A two-helix minibinder for a YprB ribonuclease H-like protein

The surface we are looking at belongs to a YprB ribonuclease H-like domain-containing protein from Nitrospirota. Strands and neighbouring helices form a broad patch of aromatic and aliphatic side chains, with acidic residues along one side. Our binder, 64 residues long, lays two helices across it.

Here is the target: MIESSFCFLPGVGPRSEPRLWEDGITTWAAFLARDSIQGIGRTRKALYNDSLSQAQDHRAIEDARYFGAALHQRDHWRLYDWLRSRALYLDIETDSFGQITVVGLYGRGQFTALVRGESLDRRRLFDEFLHYDLLVTFCGGTFDLPKLLASYPSLPLDHPHIDLCFLGKRLGYRGGLKSH

And here is the starting binder: KKKKKKKFKKKKLKAIIEILKEFLEILKKIFKNKTNKKDLRKISKKLKVVKELLKVIEKKQKKL

A model of the two together, with the target as the first chain:
């Protein structure tokens, strides 16, 4: 999926990207193999070639965070087929004062609940986050991740992030998505 | 005909459905592990919302 994506190139949006695909340009390699592309001037073609060559280099070393920074948040789902085996699903619970009581984590077929006053500690939480390349949440962009960062300021939260609440809204779902 | 664009939309919805199903299973595991009773009410509410979203997206997939 990601090697067929051009949406991170400046000026390539939801109308331009499908036109590339319909013209047979369905991969970065296909784009780079063509000396010219109709509708893209020489200067832009050269800039896009540089950006795609850089993307190829980062993909080859499996640098997921490069793509998290290069893609708009709405497009991070494009990383799922590549990163699904290194995805961390998370959900937190808080008390009436907004303090974290449980961090529920699932990754690589294993479920872990980190409980305040029992198993929730900084080292354990950091170790869990360091071993994954993709975060999956429901409304975590506006709730779970800010709460975690407020409690653990150095927590490594620069992963690509699939927020299912955000994607649901973009697909027109309205019911129950205004939580928090 | 816009065959490649339609194929992309199908892949998008398929990915989102797979992720939603996985997230739903995780919420069920949290529910079964019995945090405190207030957390159980919140998790049950979230389960309902995630299930409803999954149904909506599956319906969109069938129309493609």
């Amino acid at each position: 999926m990601i090697e067929s994506s051009f949406c991170f190139l400046p000026g390539v949006g939801p109308r331009s990207e499908p036109r590339l695909w319909e013209d047979g340009i369905t991969t970065w390699a296909a784009f780079l193999a063509r000396d010219s592309i109709q509708g893209i001037g020489r200067t832009r073609k050269a800039l896009y070639n540089d950006s795609l060559s850089q993307a190829q280099d980062h993909r080859a070393i499996e640098d997921a965070r490069y793509f998290g920074a290069a893609l708009h948040q709405r497009d991070h789902w494009r990383l799922y087929d590549w990163l699904r085996s290194r995805a961390l699903y998370l959900d937190i619970e808080t008390d009436s004062f907004g303090q974290i009581t449980v961090v529920g984590l699932y990754g690589r077929g294993q479920f872990t609940a980190l409980v305040r006053g029992e198993s929730l500690d900084r080292r354990r939480l950091f170790d869990e986050f360091l071993h994954y390349d993709l975060l999956v949440t429901f409304c975590g962009g506006t709730f779970d991740l800010p709460k975690l960062l407020a409690s653990y300021p150095s927590l490594p939260l620069d992963h690509p992030h699939i927020d299912l609440c955000f994607l649901g809204k973009r697909l027109g779902y309205r019911g129950g998505l205004k939580s928090h | 005909k816009k065959k490649k664009k339609k194929k992309f939309k199908k892949k998008k919805l398929k990915a989102i459905i797979e992720i939603l199903k996985e997230f739903l299973e995780i919420l069920k595991k949290i529910f079964k592990n019995k945090t405190n009773k207030k957390d159980l009410r919140k998790i049950s509410k979230k389960l309902k919302v995630v299930k409803e979203l999954l149904k909506v997206i599956e319906k969109k997939q069938k129309k493609l």

The binder's first helix runs from the target's W21 and W77, past Y89 and L164, to F111. The second returns past the target's E93 and D91, then F138, Y173 and L171. All the structures and binding effects here, however reasonable they look, are computed rather than measured. Each mutant is made from the best design so far, the parent sequence, and compared with it.

We begin with E to D at position 22 and L to Q at position 53. This mutant ranks far worse. Binder D22 leaves the target's Y89 for a hydrogen bond to Y80 and a salt bridge to R84. Binder L53 rests against the target's G168 and Y173, whereas glutamine only grazes F138 and L164. The new polar bonds may not repay that lost nonpolar fit.

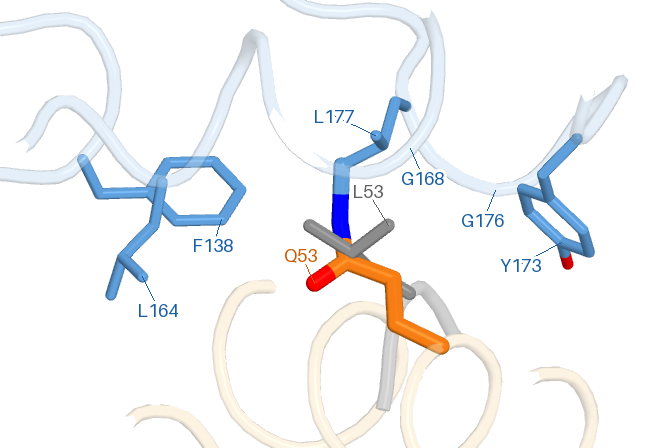
L to Q at position 53, with the old side chain gray, the new one orange, and target residues including F138, G168 and Y173 blue. Throughout, dashed lines are the polar contacts of just the one model drawn; the description keeps to bonds found in a majority of the models.

Next come L to H at position 27 and V to S at position 56, which are predicted to weaken binding. Histidine stays against the target's D91 and adds a hydrogen bond, and serine still meets its Y173. However, binder F23 loses the target's V136, and serine probably offers the tyrosine ring less nonpolar surface than valine does.

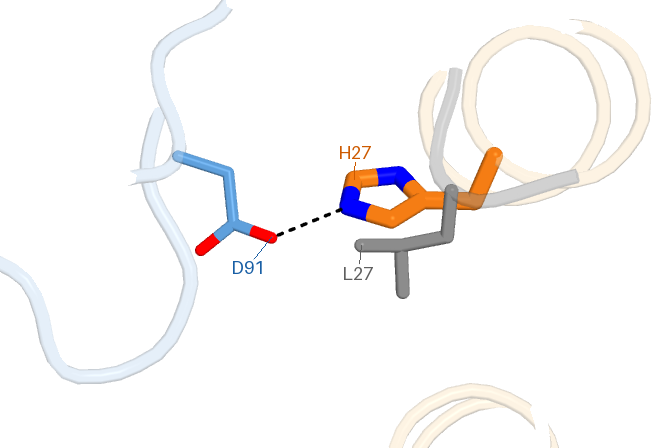
L to H at position 27, beside the target's D91.

With F to M at position 8 and I to R at position 19, the design ranks far worse. No reliable placement emerges, so we have only the old contacts. Binder F8 sits among the target's M1, W21, W77 and R78, and I19 among its Y80, V136, I162 and L164. Burying arginine's charge in that greasy pocket seems the likelier problem.

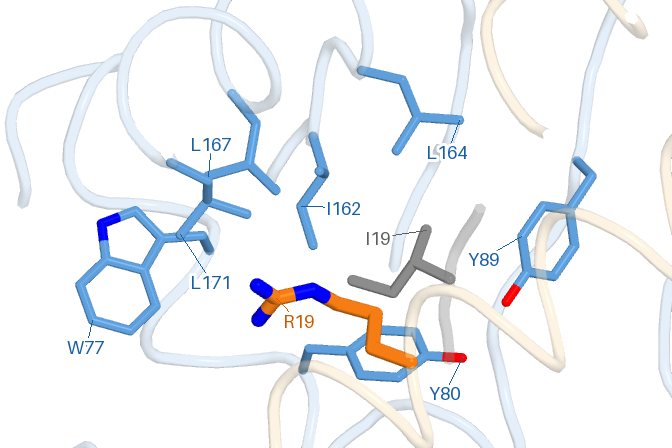
I to R at position 19, with target residues including Y80, I162 and L164.

Now take L to M at position 13 and V to I at position 50. Predicted binding weakens sharply. Methionine only brushes the target's L171, which leucine leans on, while isoleucine keeps valine's contact with target F138. Binder K46 also loses its close fit against target D91. These small changes do not explain so large a drop.

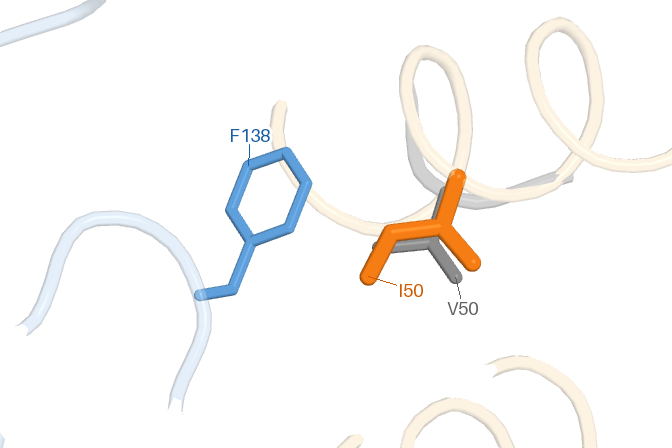
V to I at position 50, beside the target's F138.

The mutant with K to R at position 4 and I to P at position 57 ranks far worse. It cannot be placed on the target with any certainty. In the parent sequence, K4 hydrogen-bonds to the backbone of target W21, and I57 touches target L171. Proline lacks the backbone hydrogen that a helix needs, so it may disrupt the second helix.

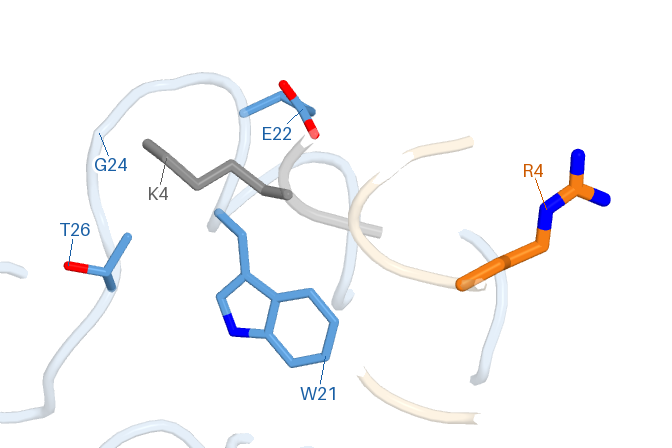
K to R at position 4, overlaid on the parent's pose, with the target's W21, E22, G24 and T26.

What about K to F at position 4 and F to M at position 23? The ranking is essentially unchanged. Binder F4 gives up lysine's hydrogen bonds but lies against the target's S4, W21 and T26. Binder M23 loses target F138 yet retains Y89, V136, T137 and L164, suggesting that a long, flexible side chain can fill much of the ring's space.

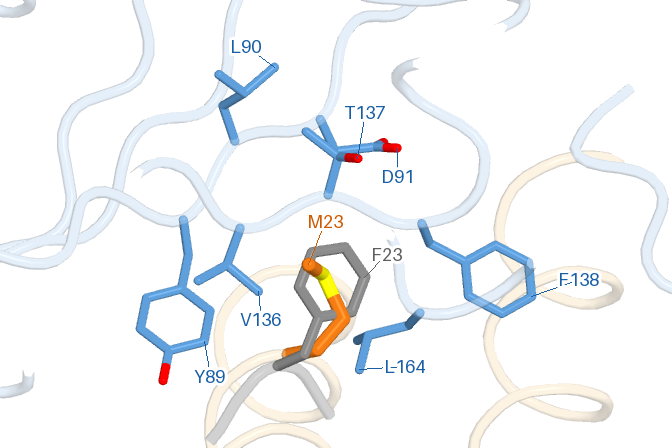
F to M at position 23, with target residues including Y89, V136, T137 and F138.

Changing K to H at position 1 and E to Q at position 52 leaves predicted binding about level. Either residue at position 1 merely skims the target's E22. Glutamine preserves glutamate's hydrogen bond to target Y173, so the charge seems dispensable. Elsewhere, binder E18 loses its salt bridge to target R84.

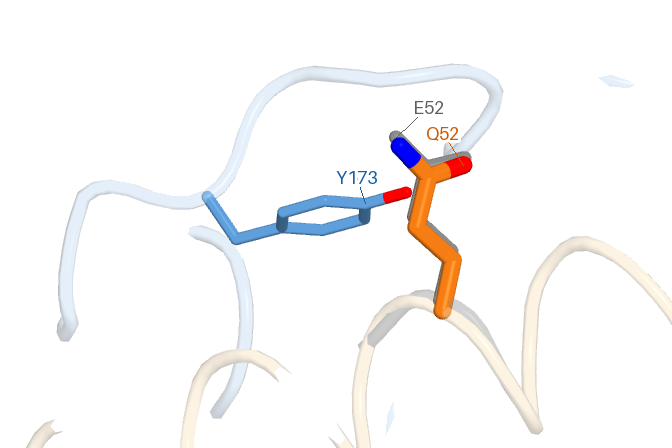
E to Q at position 52, beside the target's Y173.

F to L at position 23, with D to S at position 39, is predicted to weaken binding greatly. Serine replaces a like-charge encounter with the target's E93 by a hydrogen bond, which looks helpful. But leucine, while keeping target Y89 and L164, loses V136, T137 and F138. The binder shifts, and its F8 leaves the target's M1 and W77. Leucine may lack the reach that phenylalanine and methionine share.

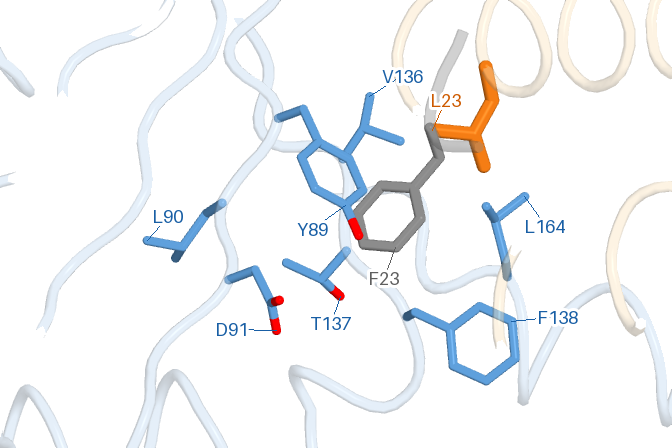
F to L at position 23, with target residues including Y89, V136, F138 and L164.

Now consider I to L at position 19 and V to F at position 56. This mutant ranks better. Leucine retains all of isoleucine's neighbours and adds the target's Y89. Phenylalanine extends beyond target Y173 to L171 and G172. Both plausibly improve the nonpolar fit, though we cannot divide the credit. Both substitutions pass into the new parent sequence.

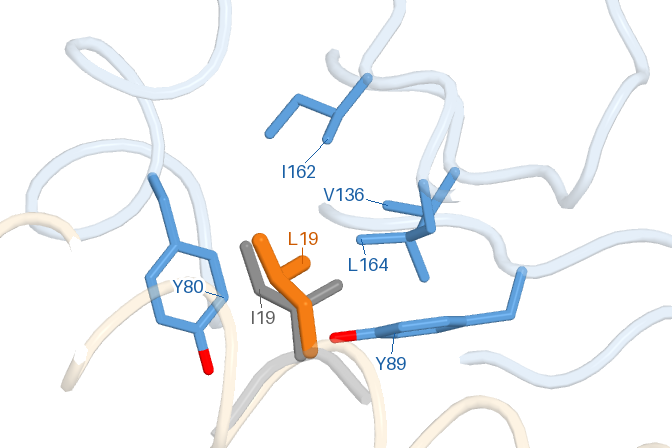
I to L at position 19, among the target's Y80, Y89, V136, I162 and L164.

On that background, I to T at position 30 and K to R at position 60 rank about the same. Isoleucine touches the target's D91 and F111, while the smaller threonine just reaches F111. Arginine keeps lysine's hydrogen bond to the backbone of target L171. Apparently the isoleucine's contacts contribute little, or new bonds from binder K46 to target I92 and E93 compensate.

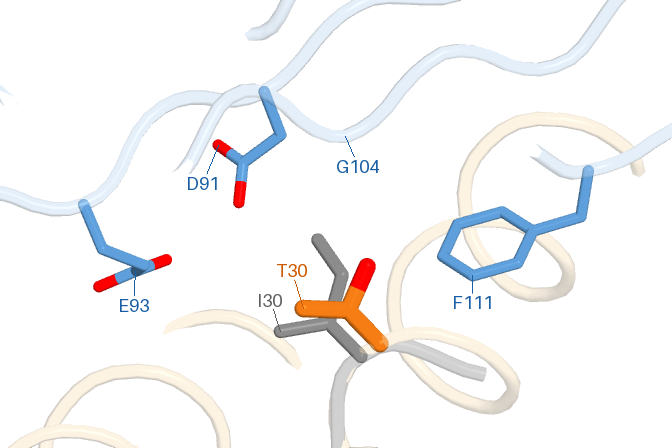
I to T at position 30, with the target's D91, E93, G104 and F111.

Pairing L to F at position 19 with L to Q at position 27 gives a mutant that ranks far worse. Binder F19 trades the target's Y89 for L167, and Q27 gives up target D91 without finding a lasting partner. The binder moves, separating its K4 from target W21. The ring may be too bulky here, although glutamine could share the blame.

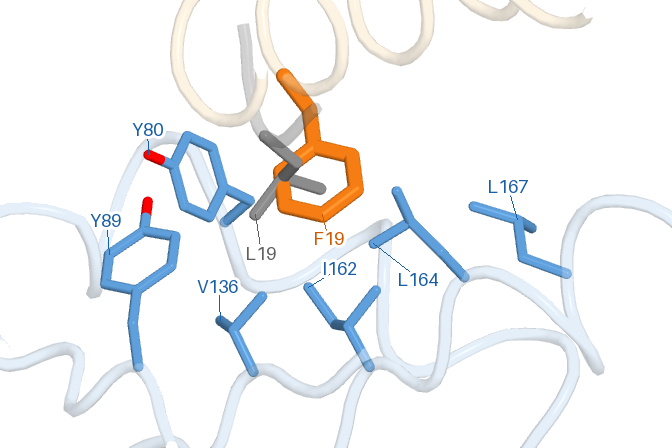
L to F at position 19, with target residues including Y80, Y89 and L167.

We turn to I to Y at position 16 and K to W at position 46. Binding is predicted to be much weaker. Tyrosine keeps the target's L167 and adds hydrogen bonds to the backbone of L164 and G168. Tryptophan meets target F138 and H180 but sacrifices lysine's salt bridge to D91. Losing that charge pair, or accommodating two large rings, may outweigh the new contacts.

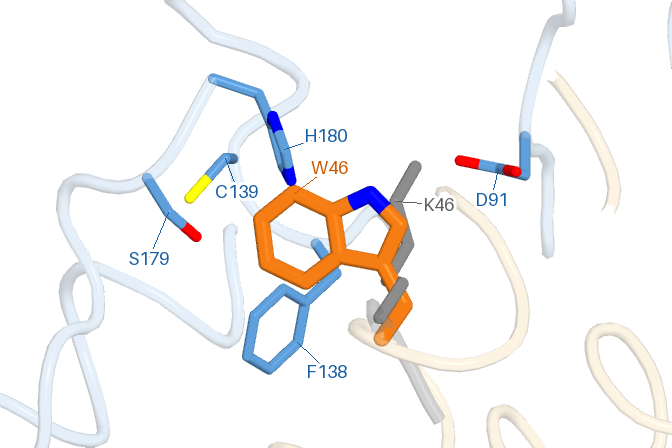
K to W at position 46, with target residues including D91, F138 and H180.

L to F at position 19 appears again, now with V to I at position 50, and the mutant ranks worse. This time the ring keeps leucine's neighbours and adds the target's L134, while I50 stays against target F138. Yet binder K3 and K4 lose hydrogen bonds to the target. Extra bulk may nudge the helix, but neither substitution is tested alone.

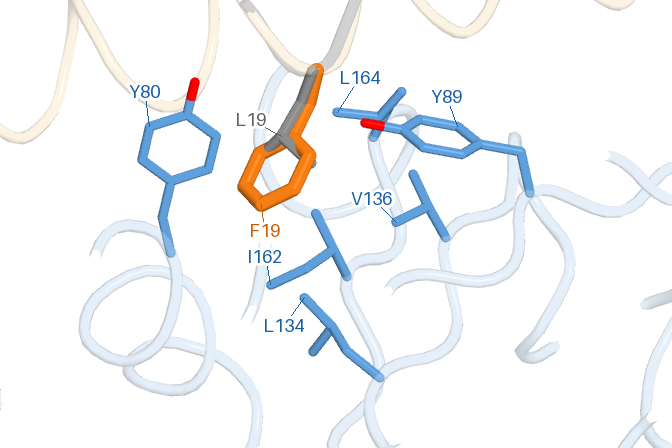
L to F at position 19, with target residues including Y89, L134 and V136.

With F to W at position 8 and E to D at position 18, predicted binding hardly changes. Tryptophan occupies phenylalanine's site and also touches the target's S4. The shorter aspartate stays beside target Y80 but loses the hydrogen bond to it and the salt bridge to R84. These effects may be small, or they may cancel.

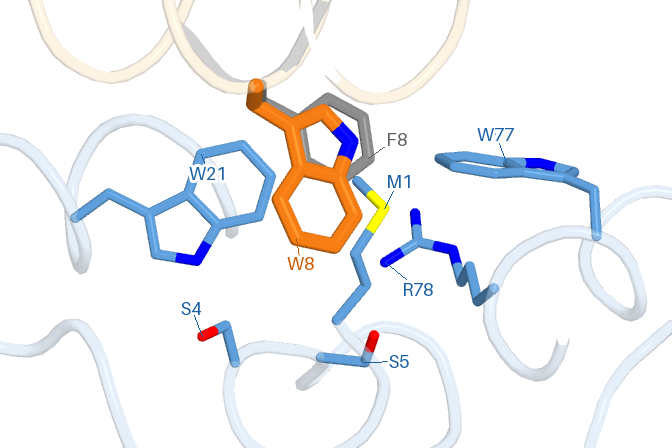
F to W at position 8, with target residues including S4, W21 and W77.

E to Y at position 22 and E to K at position 52 together rank roughly level with the parent sequence. Tyrosine keeps the target's Y89 and adds Y106. Lysine loses the hydrogen bond to target Y173 and makes only glancing contact there. A gain on one helix could be offsetting a loss on the other.

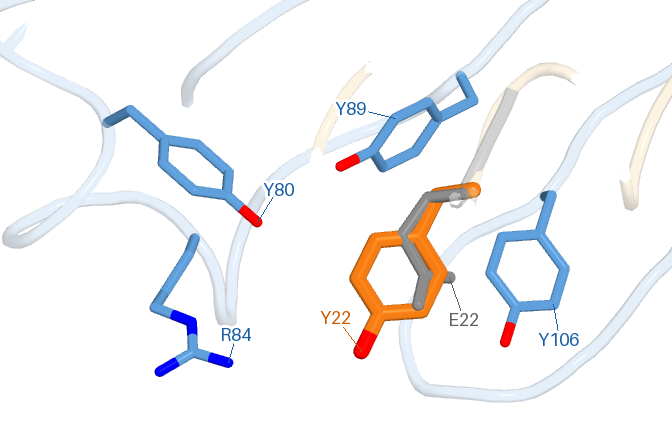
E to Y at position 22, with the target's Y80, R84, Y89 and Y106.

Now take I to F at position 26 and I to F at position 30. This pair is predicted to strengthen binding. Binder F26 keeps isoleucine's contacts across the target's strands, including Y89, Y106 and F111, and adds D91. Binder F30 keeps target D91 and F111 while reaching V102 and G104. Glycine has no side chain, so G104 plausibly leaves a hollow that rings can fill. Binder E22 also gains a hydrogen bond to target Y106. Both substitutions are kept, and their separate shares are unknown.

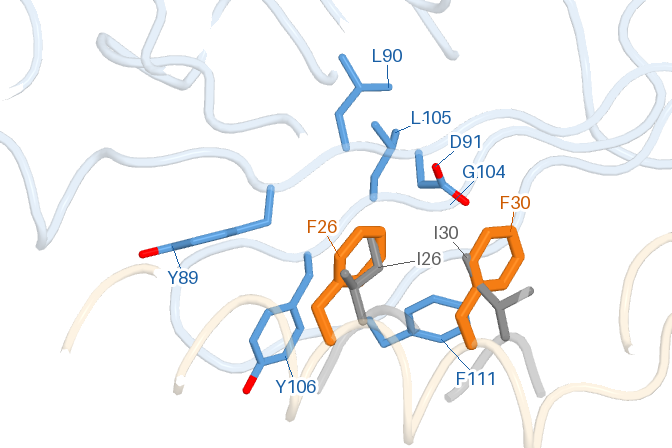
I to F at positions 26 and 30, with target residues including Y89, D91, G104, Y106 and F111.

That mutant is the best design overall. It carries L19, F26, F30 and F56, ranks better than the start, and has a confidently predicted interface.

Here is its sequence: KKKKKKKFKKKKLKAIIELLKEFLEFLKKFFKNKTNKKDLRKISKKLKVVKELLKFIEKKQKKL

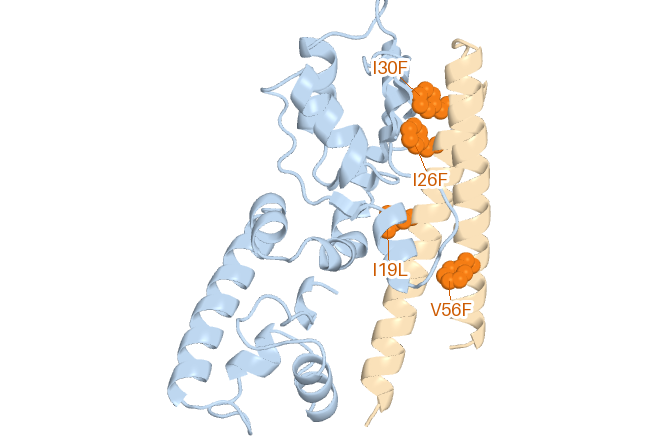
The whole final complex, with the target pale blue, the binder pale orange, and side chains that differ from the start as orange spheres.

So what does this target want? Every mutant changes two positions, so these lessons are inferences. The predictions favor a nonpolar face on the binder's first helix: an aromatic ring at 8, leucine at 19, phenylalanine or methionine at 23, and phenylalanines at 26 and 30 over the target's strands. On the second helix, they favor lysine at 46 beside the target's D91 and E93, valine at 50, leucine at 53, and phenylalanine at 56 against the target's L171 to Y173 stretch. Binder positions 1, 18, 52 and 60 appear more forgiving.

The predictions lean against charge or a bulky ring at 19, leucine at 23, tryptophan at 46, isoleucine at 50, polar replacements at 27, 53 and 56, and proline in the second helix. Overall, they favor nonpolar side chains sized to their sites over simply adding hydrogen bonds or bulk.